Q: What is the target, and where is the binding site?

A: It is a bacterial four-helix bundle protein. The site spans helical surface and adjoining loops, with a mix of charged and hydrophobic side chains. All structures and binding effects here are computed estimates that experiments would have to confirm.

Q: The target sequence is: MQNDKSKFKDEFKRRIYRFALEIIRFIDELPKGNTCKIIGNQLLRSATSIGANIIEASAASSRKDYTNFFNYSLKSANETKFWLALLRDSGKADKDRTNILLKETNEIANILASSILTLKGKR

The starting binder, a nanobody, is: QLQLVESGGGLVQAGGSLRLSCTASGSVYSMGWFRQGPGKEREFVAYISWDGLFTYYADSVKGRFTISRDNAKNTLYLQMNSLKSEDTAVYYCAAYSKGSGNRRVWGKGTRVTVSS

How are residues numbered, and what is each trial compared with?

A: Numbering runs sequentially along each chain, with no antibody scheme. Each trial makes one or more swaps in the parent, the best binder so far, and is compared with it.

Q: Is Tyr29→Ser a predicted upgrade over the starting binder?

A: Yes, a large one. The starting binder has no reliably modelled position on the target, whereas this one settles into place with its Ser29 hydrogen-bonded to target Glu29. A small hydroxyl side chain may fit where the bulky ring cannot. This design becomes the parent.

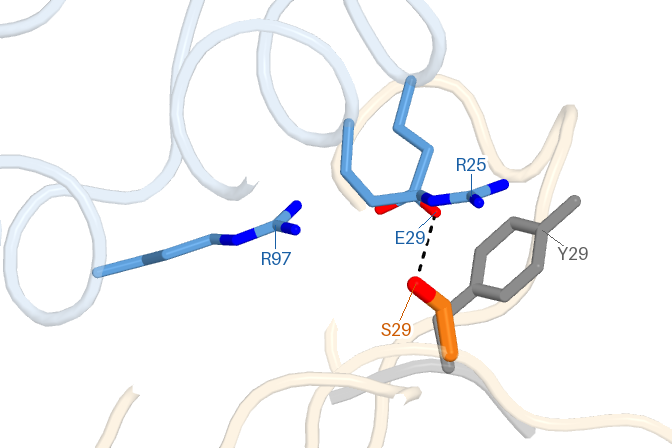
Tyr29→Ser is shown with the old side chain in gray, the new one in orange, and target Arg25, Glu29 and Arg97 in blue. Only one of the repeated predictions is pictured each time, with dashes for its possible hydrogen bonds; the text goes by what most predictions agree on, which may be fewer bonds.

Q: Is the binder expected to bind better with Asn102→Gln and Arg104→Lys?

A: Yes, better. Binder Asn102 rests against target Ala93 and Asp94 and shares a backbone-to-backbone hydrogen bond with Glu29. The longer Gln keeps that bond, adds one to the backbone of target Phe26, and lies against Phe26, Glu29, Leu30 and Ala93. Binder Lys104 retains the arginine's salt bridges to target Asp94 and Asp96. Glutamine's reach may explain the gain, but the swaps are not tested separately. Both carry forward.

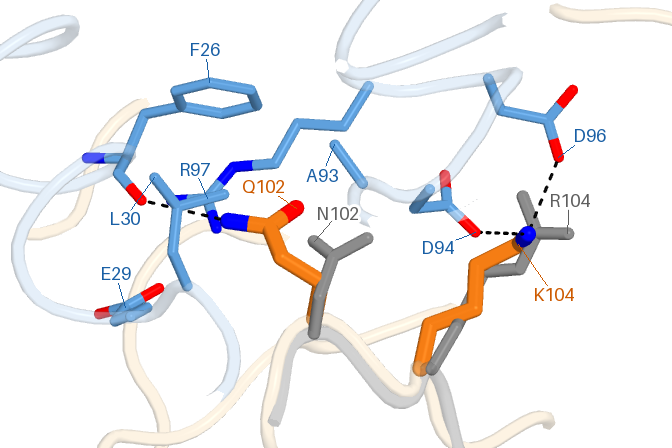
Asn102→Gln and Arg104→Lys appear with target Phe26, Glu29, Leu30, Ala93, Asp94 and Asp96.

Q: After Ser29→Gly, Trp50→Arg and Tyr96→Ile, does the modelled binder attach better?

A: No, about as before. Gly29 gives up the hydrogen bond to target Glu29. Ile96 still touches target Asp94 and Arg97 but lacks tyrosine's bond to Asp94. Arg50 lies against target Arg25 as tryptophan does, though now two positive charges meet. Elsewhere, binder Ser30 loses its bond to target Glu22, while binder Asp51 gains a salt bridge to Arg25. Gains and losses may cancel, and the parent stays.

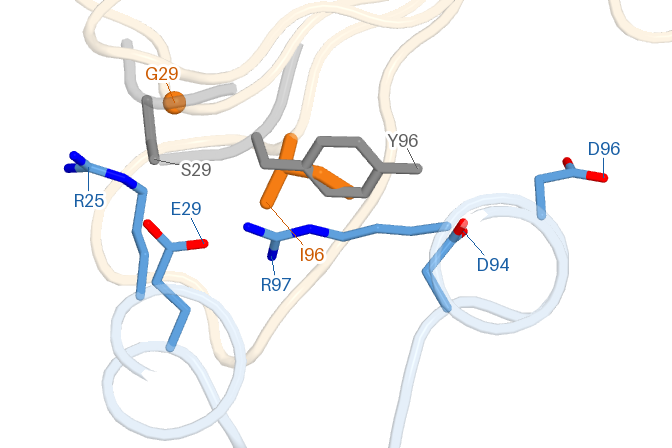
Tyr96→Ile and Ser29→Gly appear with target Arg25, Glu29, Asp94, Asp96 and Arg97.

Q: Does Leu53→Ile improve predicted binding?

A: No, it's roughly neutral. Both side chains rest on target Arg18, as suits their similar size and greasiness. Binder Asp51 gains a salt bridge to target Arg25, but binder Asp59 comes near the like charge of target Glu107. The swap is not kept.

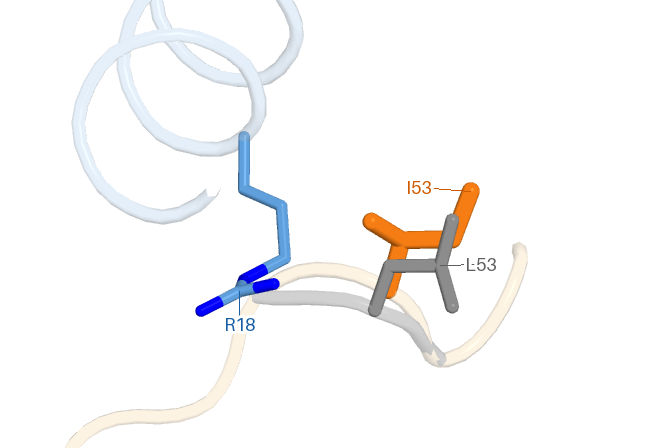
Leu53→Ile is shown beside target Arg18.

Q: Are Phe54→Ile and Tyr96→Asp a predicted upgrade over the parent?

A: No, a large downgrade, and the binder can no longer be placed with confidence. In the parent, Phe54 nestles among target Arg18, Phe19, Glu22, Leu101 and Glu104, while Tyr96 hydrogen-bonds to target Asp94. Isoleucine may fill the ring's space poorly, and Asp96 may be repelled by target Asp94. Either could be responsible, and both are dropped.

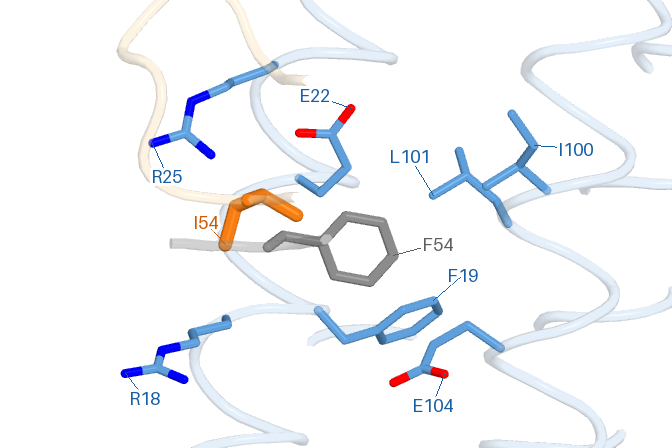
Phe54→Ile appears with target Arg18, Phe19, Glu22, Leu101 and Glu104.

Q: Is the binder computed to bind better with Tyr96→His?

A: No, about the same. Histidine keeps contact with target Asp94 and Arg97 without the hydrogen bond to Asp94, suggesting that bond is dispensable. Binder Ser30 also loses its bonds to target Glu22 and Arg97, perhaps offset as binder Ser49 and Asp51 engage target Arg25. The parent is unchanged.

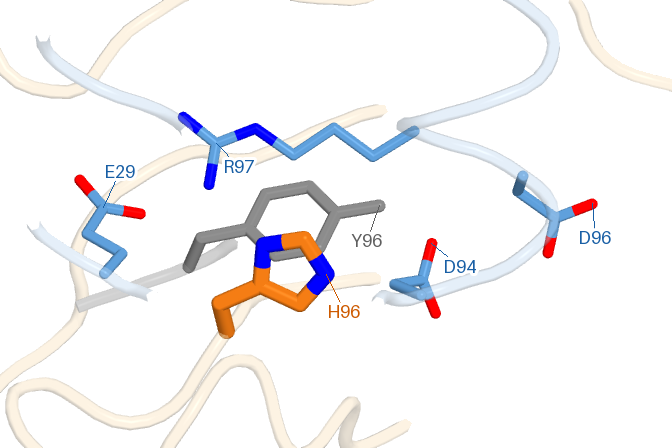
Tyr96→His appears with target Glu29, Asp94, Asp96 and Arg97.

Q: After Ser49→Gly, Trp50→Arg and Tyr96→Ile, is the binder predicted to attach better?

A: Yes, it attaches better. Arg50 keeps tryptophan's contact with target Arg25, despite their like charges, and adds a salt bridge to target Glu29. Ile96 takes over tyrosine's packing against target Asp94 and Arg97, without the hydrogen bond. Binder position 49 only grazes target Glu22 either way, and binder Ser30 loses its bond to that residue.

The earlier trial combining Arg50 and Ile96 with Gly29 shows neither this bridge nor a gain, so keeping Ser29, adding Gly49, or both seem to matter. All three swaps enter the parent.

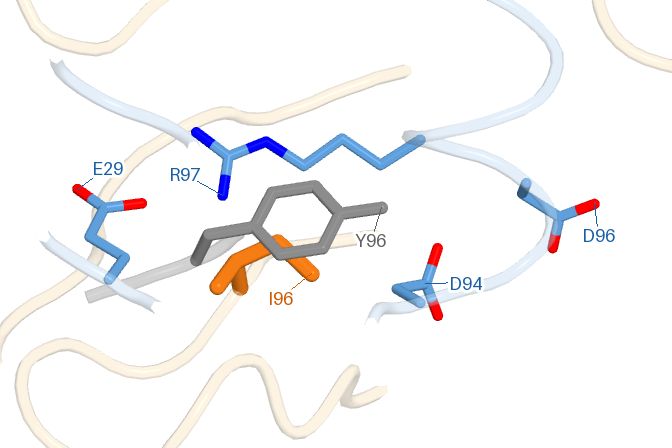
Tyr96→Ile is shown with target Glu29, Asp94, Asp96 and Arg97.

Q: Does Leu53→Thr improve modelled binding?

A: No, it's roughly neutral. Leucine now only brushes target Arg18 and Leu21, and the smaller, polar threonine brushes just Arg18, which binder Phe54 also comes to touch. Position 53 seems peripheral, and leucine stays.

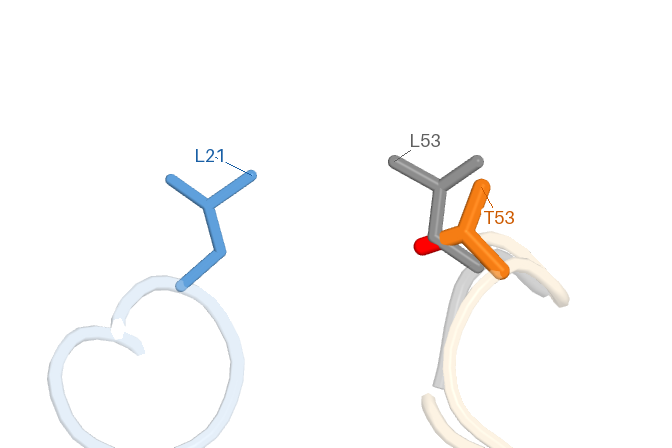
Leu53→Thr is shown beside target Leu21.

Q: Are Gly49→Arg and Phe54→Tyr an expected upgrade?

A: No, a severe downgrade, leaving no dependable bound arrangement. Arginine adds bulk and charge where glycine scarcely reaches target Glu22. Tyrosine adds a hydroxyl to a ring that sits against hydrophobic target Phe19 and Leu101. Crowding or a buried polar group could be the cause, but there are no new contacts to judge by. Neither swap is kept.

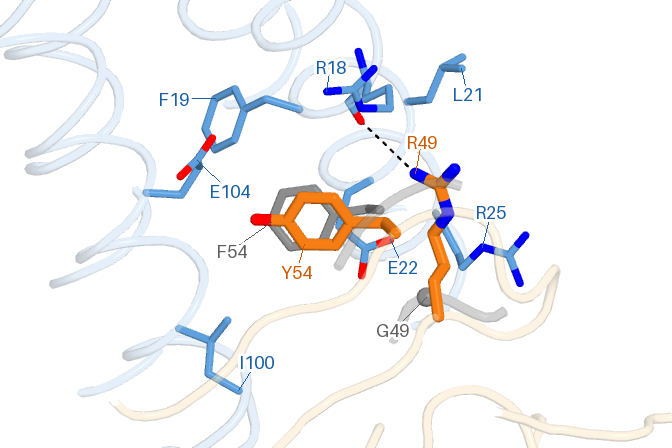
Phe54→Tyr and Gly49→Arg appear with target Arg18, Phe19, Leu21, Glu22, Arg25, Ile100 and Glu104.

Q: Is the binder predicted to bind better with Leu53→Ile and Tyr56→Leu?

A: No, about the same. Binder Tyr56 lies along target Ile100, Lys103, Glu104 and Glu107, hydrogen-bonding to the last. Leucine loses Glu107 but covers the rest. Closer contact of binder Ile53 and Phe54 with target Arg18 may compensate, as may a salt bridge from binder Asp59 to target Lys103. The parent stands.

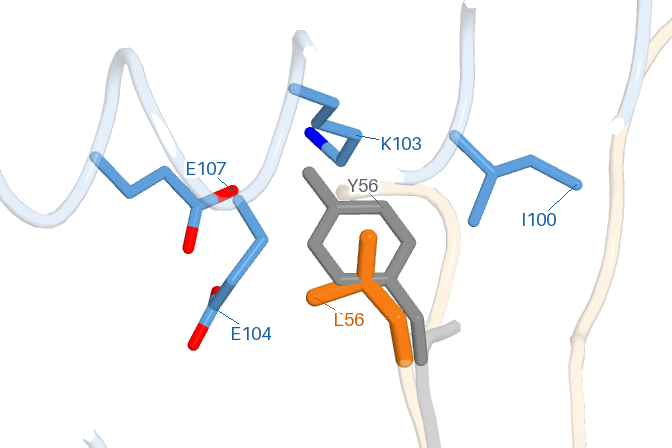
Tyr56→Leu appears with target Ile100, Lys103, Glu104 and Glu107.

Q: After Tyr56→Ser and Lys104→His, does the modelled binder attach better?

A: No, it attaches less well. Ser56 hardly reaches target Ile100 and Lys103, giving up tyrosine's broad contact. His104 hydrogen-bonds to target Asp94 but, being mostly uncharged, lacks lysine's salt bridges to Asp94 and Asp96. New bridges from binder Arg42 to target Asp96 and from binder Asp59 to target Lys103 apparently fall short of replacing what is lost. Both swaps are dropped.

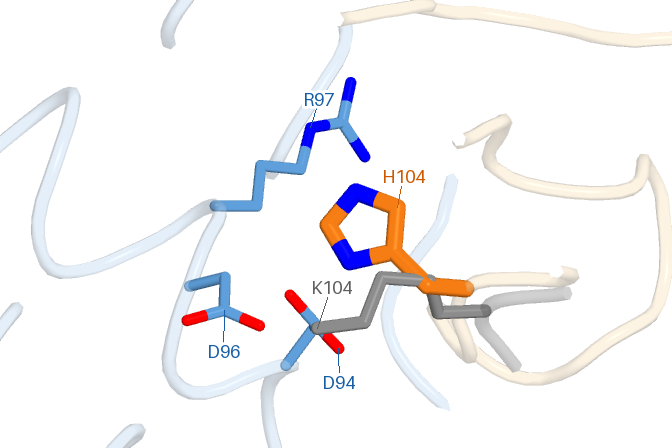
Lys104→His is shown with target Asp94, Asp96 and Arg97.

Q: Do Tyr47→Trp, Tyr56→Ile and Gly101→Arg improve computed binding?

A: No, they make it worse. Trp47 still meets target Arg97 and Ile100 but loses tyrosine's hydrogen bonds to Glu22 and Arg97. Ile56 keeps target Lys103 and Glu104 while losing Ile100 and Glu107. Arg101, like glycine, only skims the target. Binder Gln102 also loses its backbone bond to target Glu29. The cost cannot be pinned on one swap, and none carries forward.

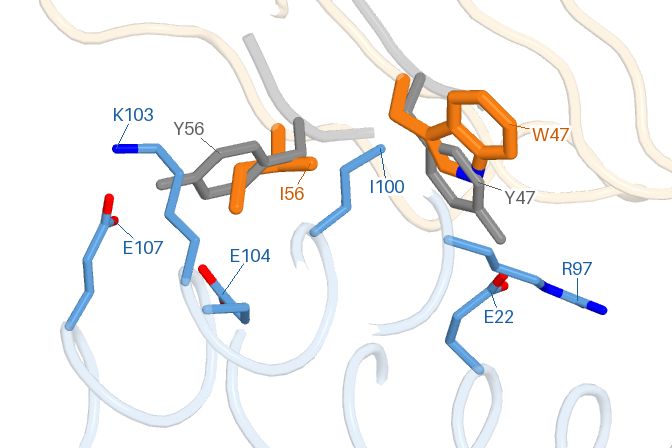
Tyr56→Ile and Tyr47→Trp appear with target Glu22, Arg97, Ile100, Lys103, Glu104 and Glu107.

Q: Are Ser29→Gly, Ser30→Ala and Ile96→Lys a predicted upgrade?

A: No, a downgrade. Removing the serine hydroxyls removes their hydrogen bonds to target Glu29 and Arg97. Lys96 leaves isoleucine's place against target Asp94 and Arg97 and touches Glu29 instead, while binder Gln102 loses its hold on Glu29 and its packing against Phe26. These losses plausibly add up, and the parent remains.

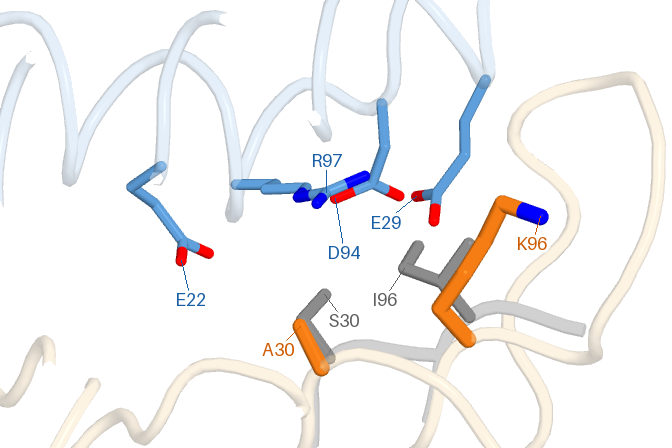
Ile96→Lys and Ser30→Ala appear with target Glu22, Glu29, Asp94 and Arg97.

Q: Is the binder expected to bind better with Ser30→Lys?

A: No, far worse. Serine's hydrogen bond to target Arg97 gives way to a positive charge beside that arginine. Lysine does gain a salt bridge to target Glu29, but binder Gln102 shifts, trading its backbone-to-backbone bond with Glu29 for another hydrogen bond and losing its packing against Phe26 and Leu30. Repulsion and this disturbance probably outweigh the bridge. Serine stays.

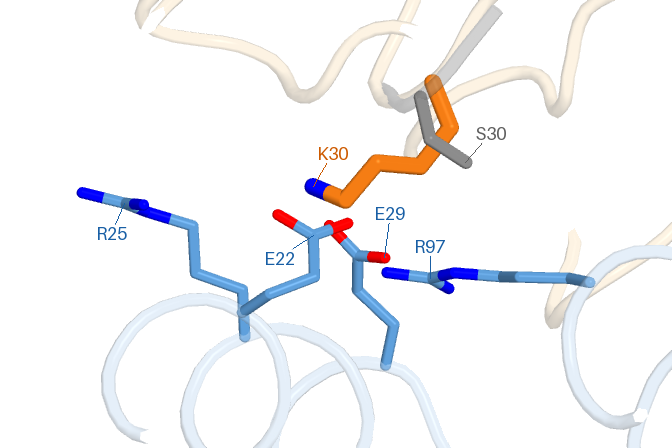
Ser30→Lys is shown with target Glu22, Arg25, Glu29 and Arg97.

Q: After Ser30→Asp and Tyr47→Phe, is the binder computed to attach better?

A: No, less well. Asp30 replaces serine's hydrogen bond to target Arg97 with a salt bridge, but sits near negative target Glu22. Phe47 still lies against target Arg97 and Ile100, yet has no hydroxyl to bond with Glu22 and Arg97. Binder Phe54 also slips off target Phe19. Either the added charge or the missing hydroxyl could explain the result, and neither swap is kept.

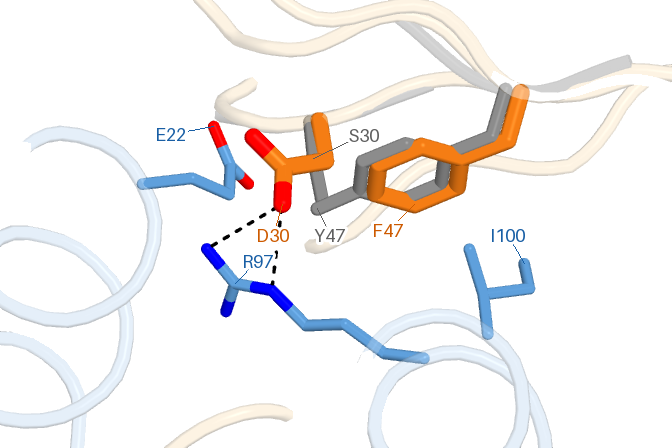
Tyr47→Phe and Ser30→Asp appear with target Glu22, Arg97 and Ile100.

Q: Does Leu53→Asn improve predicted binding?

A: No, it's roughly neutral. Leucine's faint contact with target Arg18 and Leu21 becomes a faint contact with Arg18 alone. As with isoleucine and threonine, there seems to be little here to gain or lose. The parent is retained.

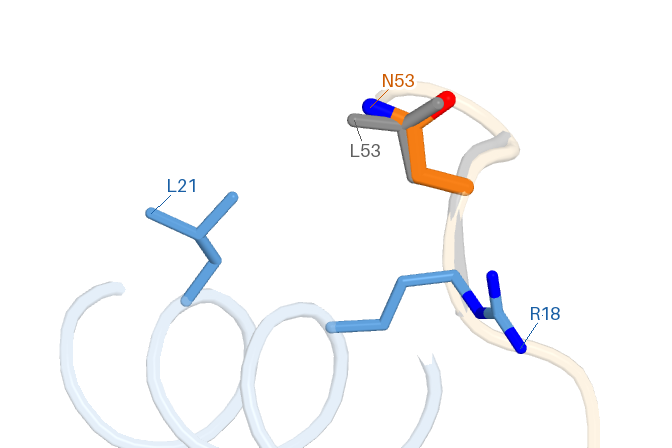
Leu53→Asn is shown with target Arg18 and Leu21.

Q: Are Phe54→Trp and Gly101→Leu a modelled upgrade?

A: No, a downgrade. Trp54 reaches target Arg18 and Ile100 and hydrogen-bonds to Glu104, but loses Phe19. Leu101 rests on target Pro31, which glycine only grazes. Meanwhile, binder Tyr47 loses its bonds to target Glu22 and Arg97. The larger ring may displace Tyr47, though an effect of the leucine cannot be excluded. Both swaps are dropped.

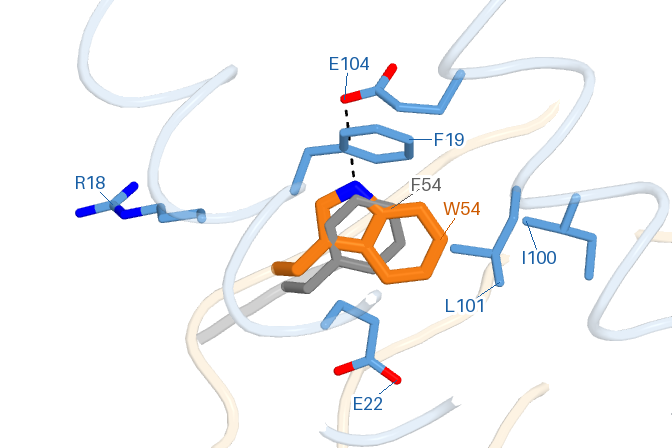
Phe54→Trp appears with target Arg18, Phe19, Glu22, Ile100, Leu101 and Glu104.

Q: Which design is best overall?

A: The one carrying Tyr29→Ser, Ser49→Gly, Trp50→Arg, Tyr96→Ile, Asn102→Gln and Arg104→Lys. It is predicted to bind far better than the start, with a confidently modelled interface.

Its sequence is: QLQLVESGGGLVQAGGSLRLSCTASGSVSSMGWFRQGPGKEREFVAYIGRDGLFTYYADSVKGRFTISRDNAKNTLYLQMNSLKSEDTAVYYCAAISKGSGQRKVWGKGTRVTVSS

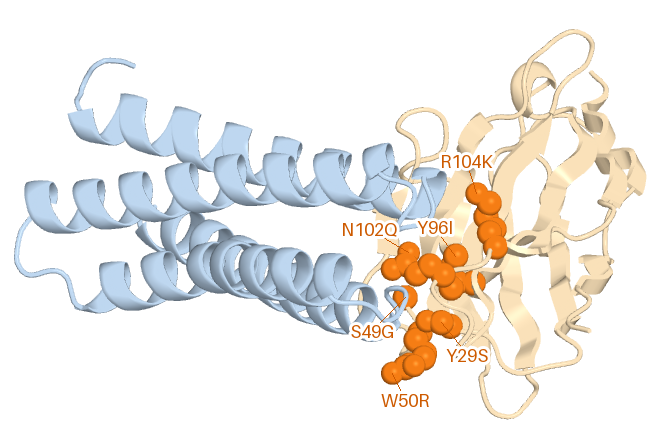
The whole final complex is shown with the target in pale blue, the binder in pale orange, and side chains that differ from the start as orange spheres.

Q: What does this target want from a binder?

A: Along the helices, the predictions favor aromatic binder residues: Phe54 against target Phe19 and Leu101, Tyr47 bonding to target Glu22 and Arg97, and Tyr56 spanning target Ile100 to Glu107, where leucine also seems tolerated. Binder Phe34 and Phe44 add contact with target Asp96 and Ile100, respectively.

Toward the loops, they favor binder Gln102 bonding to the target backbone, Ile96 or an uncharged ring against target Asp94 and Arg97, and positive side chains facing acids: Lys104 at target Asp94 and Asp96, and Arg50 at target Glu29. Small residues suit binder positions 29, 30 and 49, with the serines bonding to target Glu29 and Arg97. Position 53 makes little difference.

The predictions argue most directly against Tyr29 and Lys30 in the binder. From combined swaps, they also caution against replacing Phe54 or Tyr47, shrinking Tyr56 to serine, removing the charge at 104, putting arginine at 49, or adding charge at 30 or 96. A new salt bridge or hydrogen bond seems to help little when it unsettles the contacts around it.